Designing a minibinder against flagellar assembly protein H

A leucine on one of the target's helices, cupped by binder side chains in the starting model, is the landmark of this site. The target is flagellar assembly protein H from Lachnospiraceae, possibly a single domain of it, and the binder has 84 residues and meets it with two helices and a loop.

Target sequence: MKSQQYTLEEIFQKKLLLLIPFYIFSHETQFSEYEKNKTKLRLLQEEYEIIKSKLEEFLNRGIISEYTRCTIMDMSNKVLEHIAIKYNSVREGVSAVMGGKVLEYEAKTIKREGIREGIRQGLEQGLEQGIIGTVSILRNLGVPAQTILVKIQEQYHLSPEAAQAYL

Starting binder: SEELEKKMNRAKGRVYITLALELGNYKKLAKKDLKEKLKEGYIDEEEYKELRKMIDRLVKIAYRNYLKLKLAEVEEKYAEKAKQ

The two are predicted to dock like this:
Amino acid sequence: MKSQQYTLEEIFQKKLLLLIPFYIFSHETQFSEYEKNKTKLRLLQEEYEIIKSKLEEFLNRGIISEYTRCTIMDMSNKVLEHIAIKYNSVREGVSAVMGGKVLEYEAKTIKREGIREGIRQGLEQGLEQGIIGTVSILRNLGVPAQTILVKIQEQYHLSPEAAQAYL
Amino acid sequence: SEELEKKMNRAKGRVYITLALELGNYKKLAKKDLKEKLKEGYIDEEEYKELRKMIDRLVKIAYRNYLKLKLAEVEEKYAEKAKQ
Repeated sequence: MKSQQYTLEEIFQKKLLLLIPFYIFSHETQFSEYEKNKTKLRLLQEEYEIIKSKLEEFLNRGIISEYTRCTIMDMSNKVLEHIAIKYNSVREGVSAVMGGKVLEYEAKTIKREGIREGIRQGLEQGLEQGIIGTVSILRNLGVPAQTILVKIQEQYHLSPEAAQAYL
Repeated sequence: SEELEKKMNRAKGRVYITLALELGNYKKLAKKDLKEKLKEGYIDEEEYKELRKMIDRLVKIAYRNYLKLKLAEVEEKYAEKAKQ
């Protein structure tokens, strides 16, 4: 649809920067051609040079934080690594432009932003504690283990193997 | 062994939780940003509603695909340990 086909120009004009990690989906059907055609791969890399440059510009202008820039770049690398896993030249070519050290910088930025790191850590701990607490309550009510297994899979979107680890 | 399989299954469980939180946090951040862009006039109400749905779909696709990759990495790690 039209919203799934936002151009880079539209993204920057409307300041919808958090859509950037998903921009590569618009190129997915062309990956095999990019792998064979260095000129087209170069054009894709140039688009990502523009993305990187624009994100740095917005950072310098105070429109986004370093945390936001690193988060966008990190998520972009994660999506790219997976969607282009069979297309070595595409994956390596785009990743080289975006810079592999973004992931290390994000980790340092998260530690320096104690409030955001504390929130993330609390959510991780809270989810696991929620699973443990749910199992404990259901056991105290006499619910059979097999029923508990099914319920926590559904409630927390766990695989059967992951859910078993909490019993 | 049975002990090694239990360790693998717990490692898989942590992958599910960690990725769910990472992609969930990104989704929350993106939706908060969409709300701000609506208030600032960069997008209208109809566009805002469509973009929220699009974020949900894209994050779900990214989660599903990245999960497969990370679970395979855990399985490979424990397959190597089983040879020792």

Every structure here is a computed model, and every effect on binding comes from calculation rather than experiment. Each mutant is made from, and compared with, the best design so far, called the incumbent. All edits are to the binder, and the target's residues are marked as such.

1. Q: What does E22Q/M54Y/L58M do? A: It is predicted to strengthen binding and becomes the incumbent. On helix 2, M54 lies against target Q4 and L19; Y54 keeps both, reaches target F22 and hydrogen-bonds to the backbone of target Q4. M58, like the leucine, covers target F22 and F25. On helix 1, Q22 gives up a salt bridge to target K78. Fuller coverage of the hydrophobic surface may outweigh that loss, though no edit is tested alone.

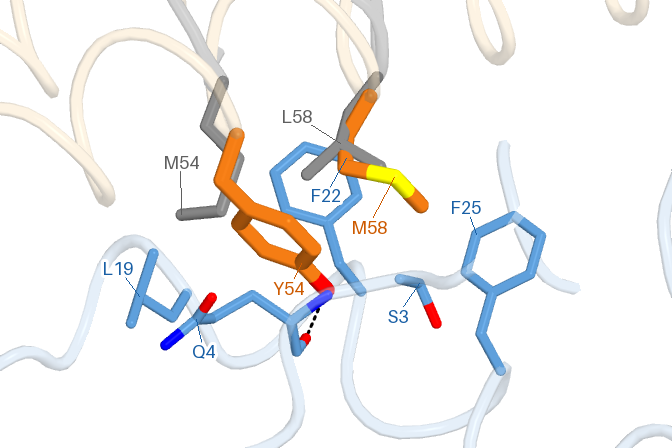
M54Y and L58M beside target Q4, L19, F22 and F25, with old side chains gray, new ones orange and target residues blue. Throughout, dashed lines are the polar contacts of just the one model drawn; the text follows the consensus of the predictions, so the two can differ.

2. Q: How does N65Y/L69Y, on helix 2, fare? A: It is predicted to be neutral, so the incumbent stays. Y65 trades the asparagine's hydrogen bond to target H82 for one to target E28, and rests against target H82 and I83. Y69 keeps target H82 but exchanges target E81 for I85. Binder L51 and Y54 lose touch with target L19 and F22, respectively, perhaps cancelling any gain.

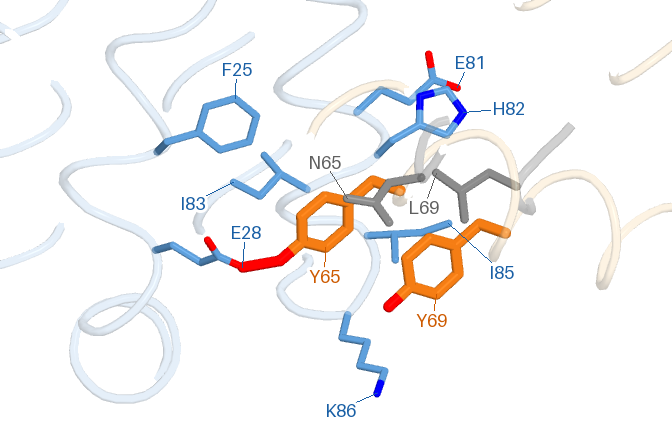
N65Y and L69Y with target E28, E81, H82, I83 and I85.

3. Q: What follows from R10A/Y54N? A: Predicted affinity is far lower, and the mutant is dropped. On helix 1, A10 loses the arginine's contact with target I132. N54 only grazes target S3 and Q4, whereas the tyrosine reached target L19 and F22. The binder shifts, and its R14 loses a salt bridge to target E128. A short polar side chain plausibly covers this greasy patch poorly, but R10A may share the blame.

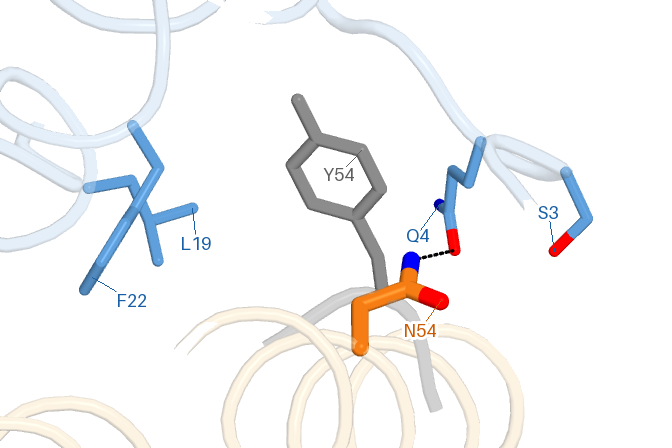
Y54N near target S3, Q4, L19 and F22.

4. Q: What is the effect of N9P/Y42R? A: The pair is predicted to weaken binding and is not kept. In the loop, Y42 lies along target K14 and K15 and hydrogen-bonds to the latter; R42 instead brings a positive charge close to that lysine. P9 loses a faint contact with target A165 and, lacking a backbone NH, may disturb helix 1. Either could account for the shifted pose and the setback.

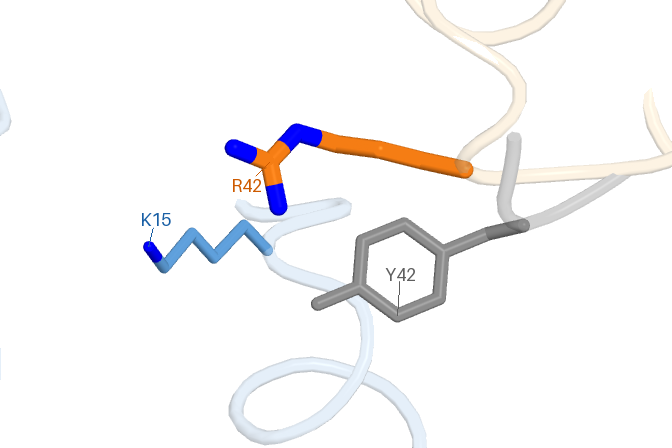
Y42R beside target K15, with the old binder laid onto the new pose.

5. Q: And Y16R/L21R, on helix 1? A: This mutant is predicted to be beneficial and takes over as incumbent. Y16 touches target E161 and A162, while R16 has no lasting partner; position 21 has none before or after. Elsewhere, binder R14 and I17 let go of target E128 and L127, while binder Y66 gains a hydrogen bond and K70 a salt bridge, both to target E81. The arginines' own contacts do not explain the gain, which may be indirect.

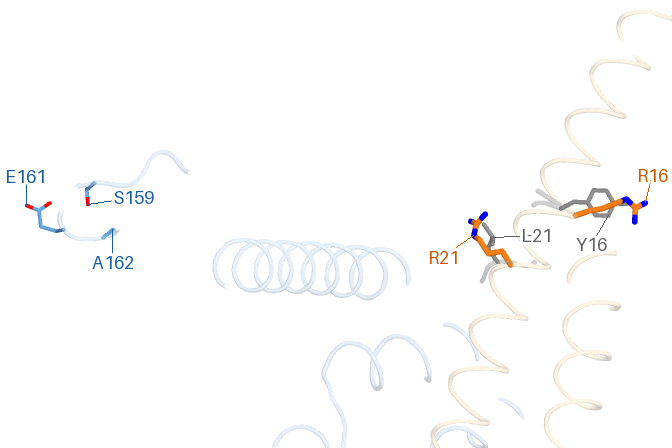
Y16R and L21R with target S159, E161 and A162.

6. Q: How does Y42W/N65Q compare? A: Predicted affinity is lower, so the incumbent stands. W42 lies on target K14 and K15 as the tyrosine does. Q65 keeps the packing and backbone hydrogen bond at target H82 and adds another hydrogen bond there. These contacts give little reason for the decline, although binder K70 does lose its salt bridge to target E81.

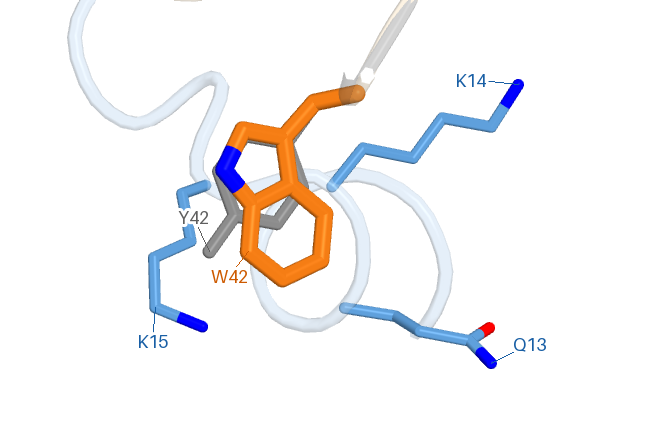
Y42W alongside target Q13, K14 and K15.

7. Q: What comes of L29M/L34G/K70F? A: The set is predicted to be tolerated, with no clear gain, and is not carried forward. On helix 1, M29 keeps target L18 and extends to target Y67 and T71, while position 34 only brushes target L16 either way. On helix 2, F70 replaces the salt bridge to target E81 with packing on target H82. The pose moves, and binder L23 and A30 lose target M75 and L18, respectively, so gains and losses may balance.

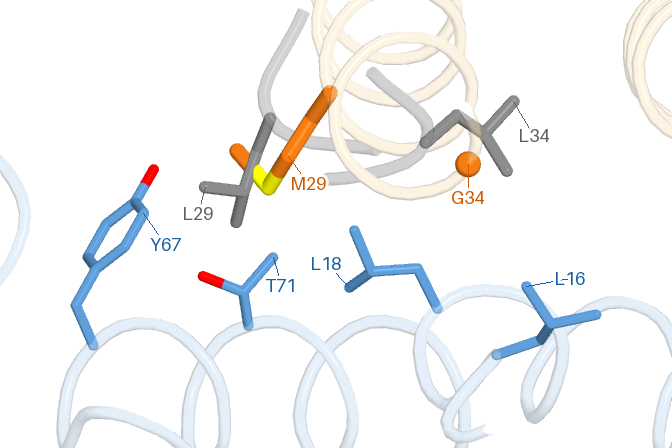
L29M and L34G near target L16, L18, Y67 and T71.

8. Q: What happens with Y26M/A30F/Y54F? A: It is predicted to be severely damaging and is discarded. In the incumbent, Y26 on helix 1 hydrogen-bonds to the backbone of target L18 and nestles among target L18, P21, F22, T71 and M75. A30 sits against target L18, and Y54 touches target L19 and hydrogen-bonds to target Q5. The mutant cannot be placed reliably, so its contacts are unknown. Losing both tyrosine hydroxyls, or crowding position 30, could be responsible.

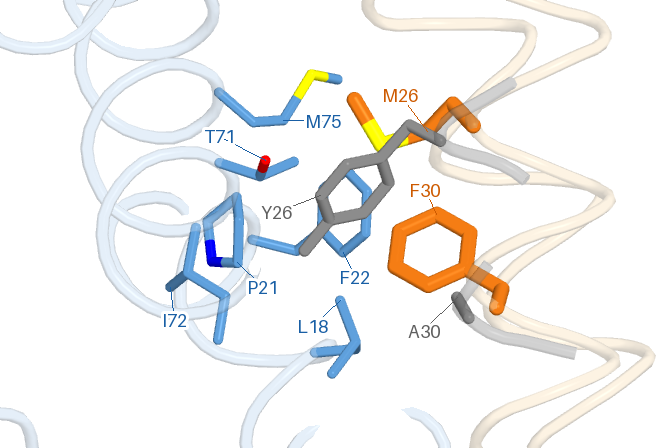
Y26M and A30F, laid onto the earlier design's pose, with target L18, P21, F22, T71 and M75.

9. Q: What does L23F, on helix 1, do? A: It is predicted to be advantageous and becomes the incumbent. The leucine touches target M75; the phenylalanine covers both target M75 and K78. A broad ring probably suits the methionine and the hydrocarbon stem of the lysine. Binder V59 also gains contact with target F22, while binder N65 and Y66 lose hydrogen bonds to target H82 and E81. Here the gain belongs to a single edit.

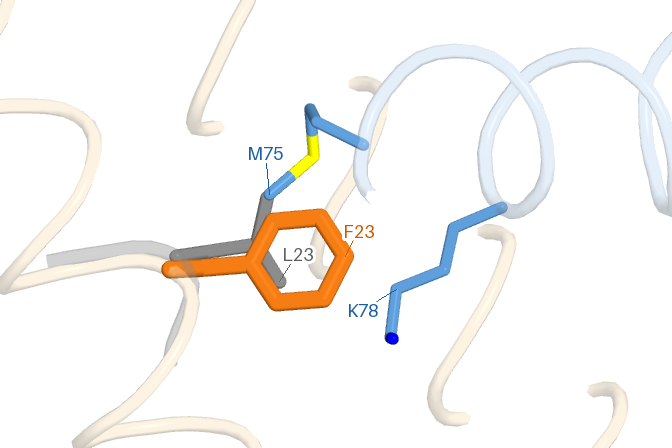
L23F against target M75 and K78.

10. Q: How does A30E/L34M/A62K fare? A: Binding is predicted to weaken sharply, and the edits are set aside. E30 still meets target L18, but puts a carboxylate against a hydrophobic side chain. M34 makes fuller contact with target L16. On helix 2, A62 skims target F22 and V79, whereas K62 lies on target F25, and binder V59 loses target F22. Placing charges on nonpolar surface is a likely cost, though the edits are not separated.

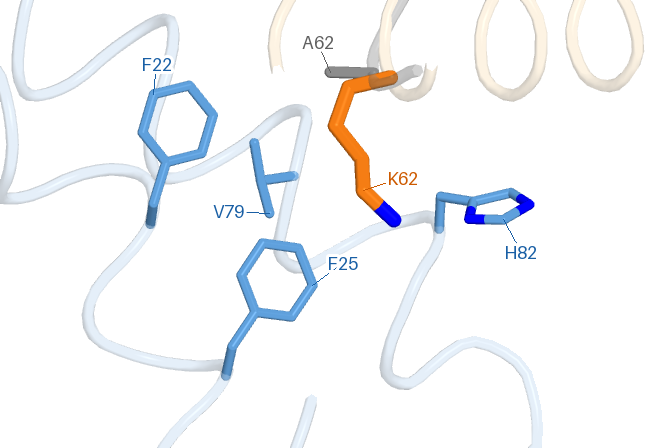
A62K near target F22, F25, V79 and H82, with the old binder laid onto the new pose.

11. Q: What is the effect of Y26E? A: This edit is predicted to be strongly deleterious and is rejected. The tyrosine's packing among target L18, P21, F22, T71 and M75, and its hydrogen bond to the target backbone, give way to a model with no trustworthy binding position. Glutamate is shorter and charged, and presumably cannot fill this largely nonpolar pocket. Together with mutant 8, this suggests that the pocket needs the tyrosine's ring and reach.

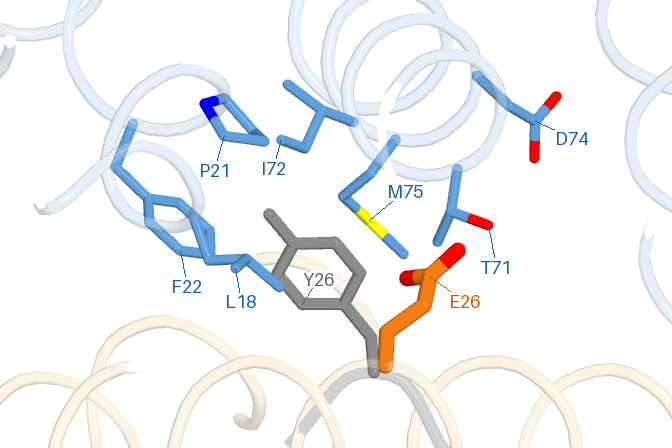
Y26E, laid onto the earlier design's pose, with target L18, P21, F22, T71, D74 and M75.

12. Q: What does N65Y/L69Y do in the present incumbent? A: Predicted affinity is lower, and the pair is not adopted. Y65 touches target H82 just as the asparagine does, without the bond to target E28 seen in mutant 2. Y69 keeps target E81 and adds target I85. Binder K70 loses its salt bridge to target E81, which the earlier incumbent lacked. That may explain why the same pair was predicted to be neutral then, although mutant 7 gives up this bridge without a net cost.

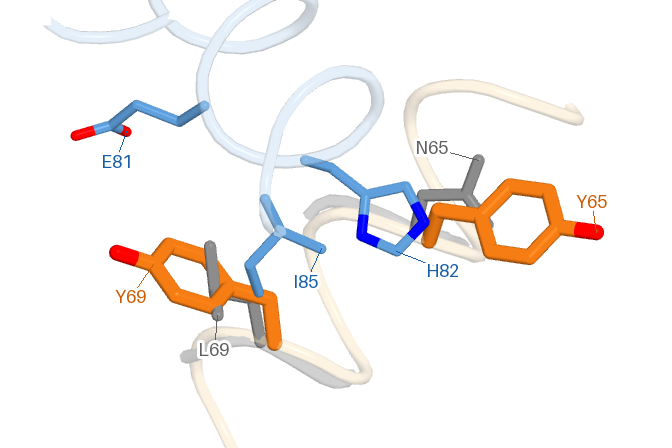
N65Y and L69Y beside target E81, H82 and I85.

13. Q: And V59M, on helix 2? A: It is predicted to leave binding essentially unchanged, so valine stays. Both side chains rest on target F22, and the longer methionine finds no new partner. Binder Y26 meanwhile loses its contact with that phenylalanine. Either hydrophobic residue seems adequate here.

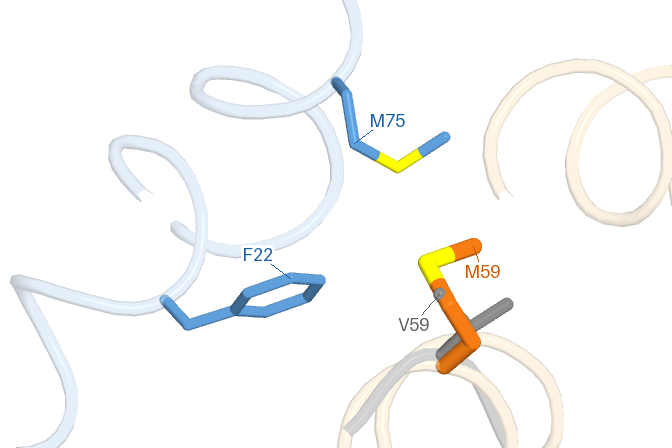
V59M with target F22 and M75, the old binder laid onto the new pose.

14. Q: What follows from F23V/A30V? A: The mutant is predicted to weaken binding greatly and is dropped. V23 no longer holds target M75 or K78. V30 still touches target L18, but neighbouring binder L29 loses it. Valine appears too short for position 23, consistent with the gain from leucine to phenylalanine. Its branching may also fit poorly at position 30, so the blame cannot be divided.

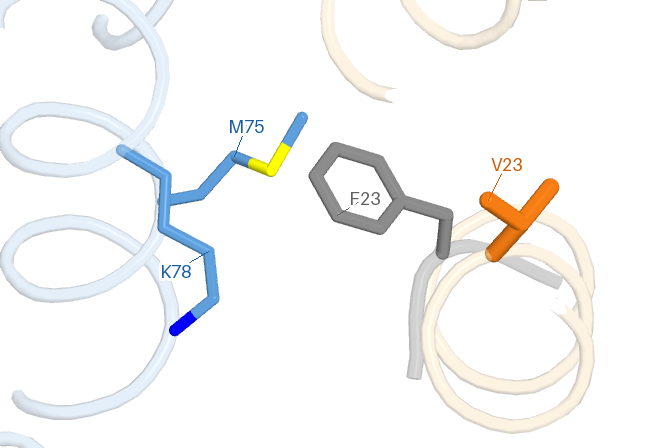
F23V near target M75 and K78.

15. Q: How does E50R/Y66Q, on helix 2, compare? A: It is predicted to be neutral, and the incumbent is retained. Position 50 stays at the fringe, with glutamate grazing target Q4 and arginine grazing target Y6. Y66 lies against target K78 and E81; Q66 keeps the first contact and hydrogen-bonds to the second. A polar amide apparently serves about as well as a ring at this charged edge.

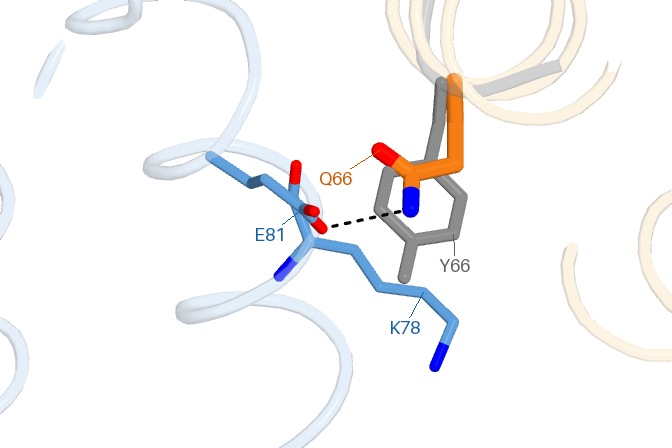
Y66Q beside target K78 and E81, with the old binder laid onto the new pose.

16. Q: What comes of L29V/M58W? A: The pair is predicted to be deleterious and is not kept. The shorter V29 hardly reaches target L18, which the leucine packs against. W58 keeps target F22 and F25 and adds target L19, but binder Y54 loses that same leucine. The tryptophan may simply displace a neighbour while the valine leaves a gap.

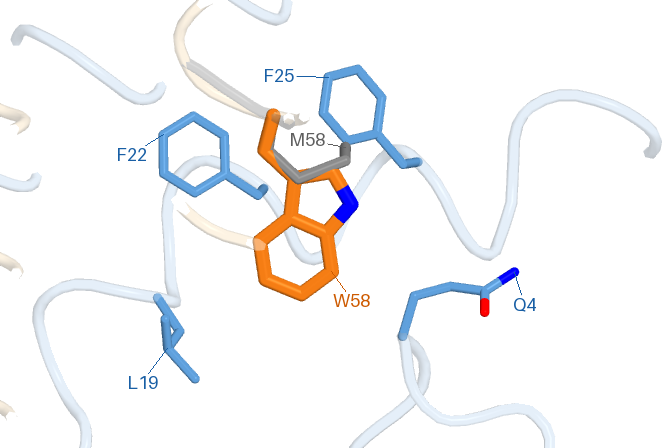
M58W among target Q4, L19, F22 and F25.

The best design overall is mutant 9, which carries Y16R/L21R/E22Q/L23F/M54Y/L58M. Its predicted affinity is far higher than that of the starting binder, and its interface is modelled with confidence.

Final binder: SEELEKKMNRAKGRVRITLARQFGNYKKLAKKDLKEKLKEGYIDEEEYKELRKYIDRMVKIAYRNYLKLKLAEVEEKYAEKAKQ

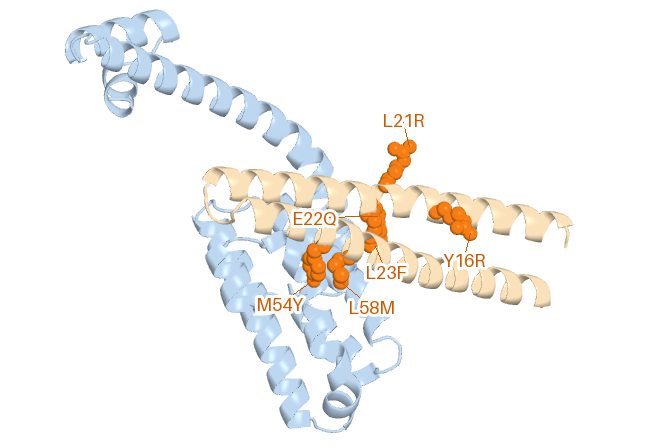
The whole final complex, with the target pale blue, the binder pale orange and side chains that differ from the start as orange spheres.

What does this target want from a binder? The predictions favor a tyrosine at binder position 26, filling the pocket beside target L18 and bonding to its backbone, and a phenylalanine at 23 across target M75 and K78. These two have support from single edits. Around target L18 they favor leucine or methionine at 29 and alanine at 30; every larger residue at 30 comes in a mutant with much lower predicted affinity, though always alongside other edits.

On helix 2, the models favor hydrophobic cover for target L19, F22 and F25, supplied by binder Y54, I55, M58 and V59, with methionine tolerated at 59. At the edges, the final model has binder Y42 along target K14 and K15, binder E47 paired with target K14 and Y6, binder N65 on target H82, and binder K70 paired with target E81. Positions 50 and 66 appear more permissive.

The predictions argue against charges on the hydrophobic patch, a positive charge beside target K15, and shorter side chains at binder positions 23, 26, 29 and 54. They give no reward for extra bulk at 42, 65 and 69, or for tryptophan at 58, in the combinations tried.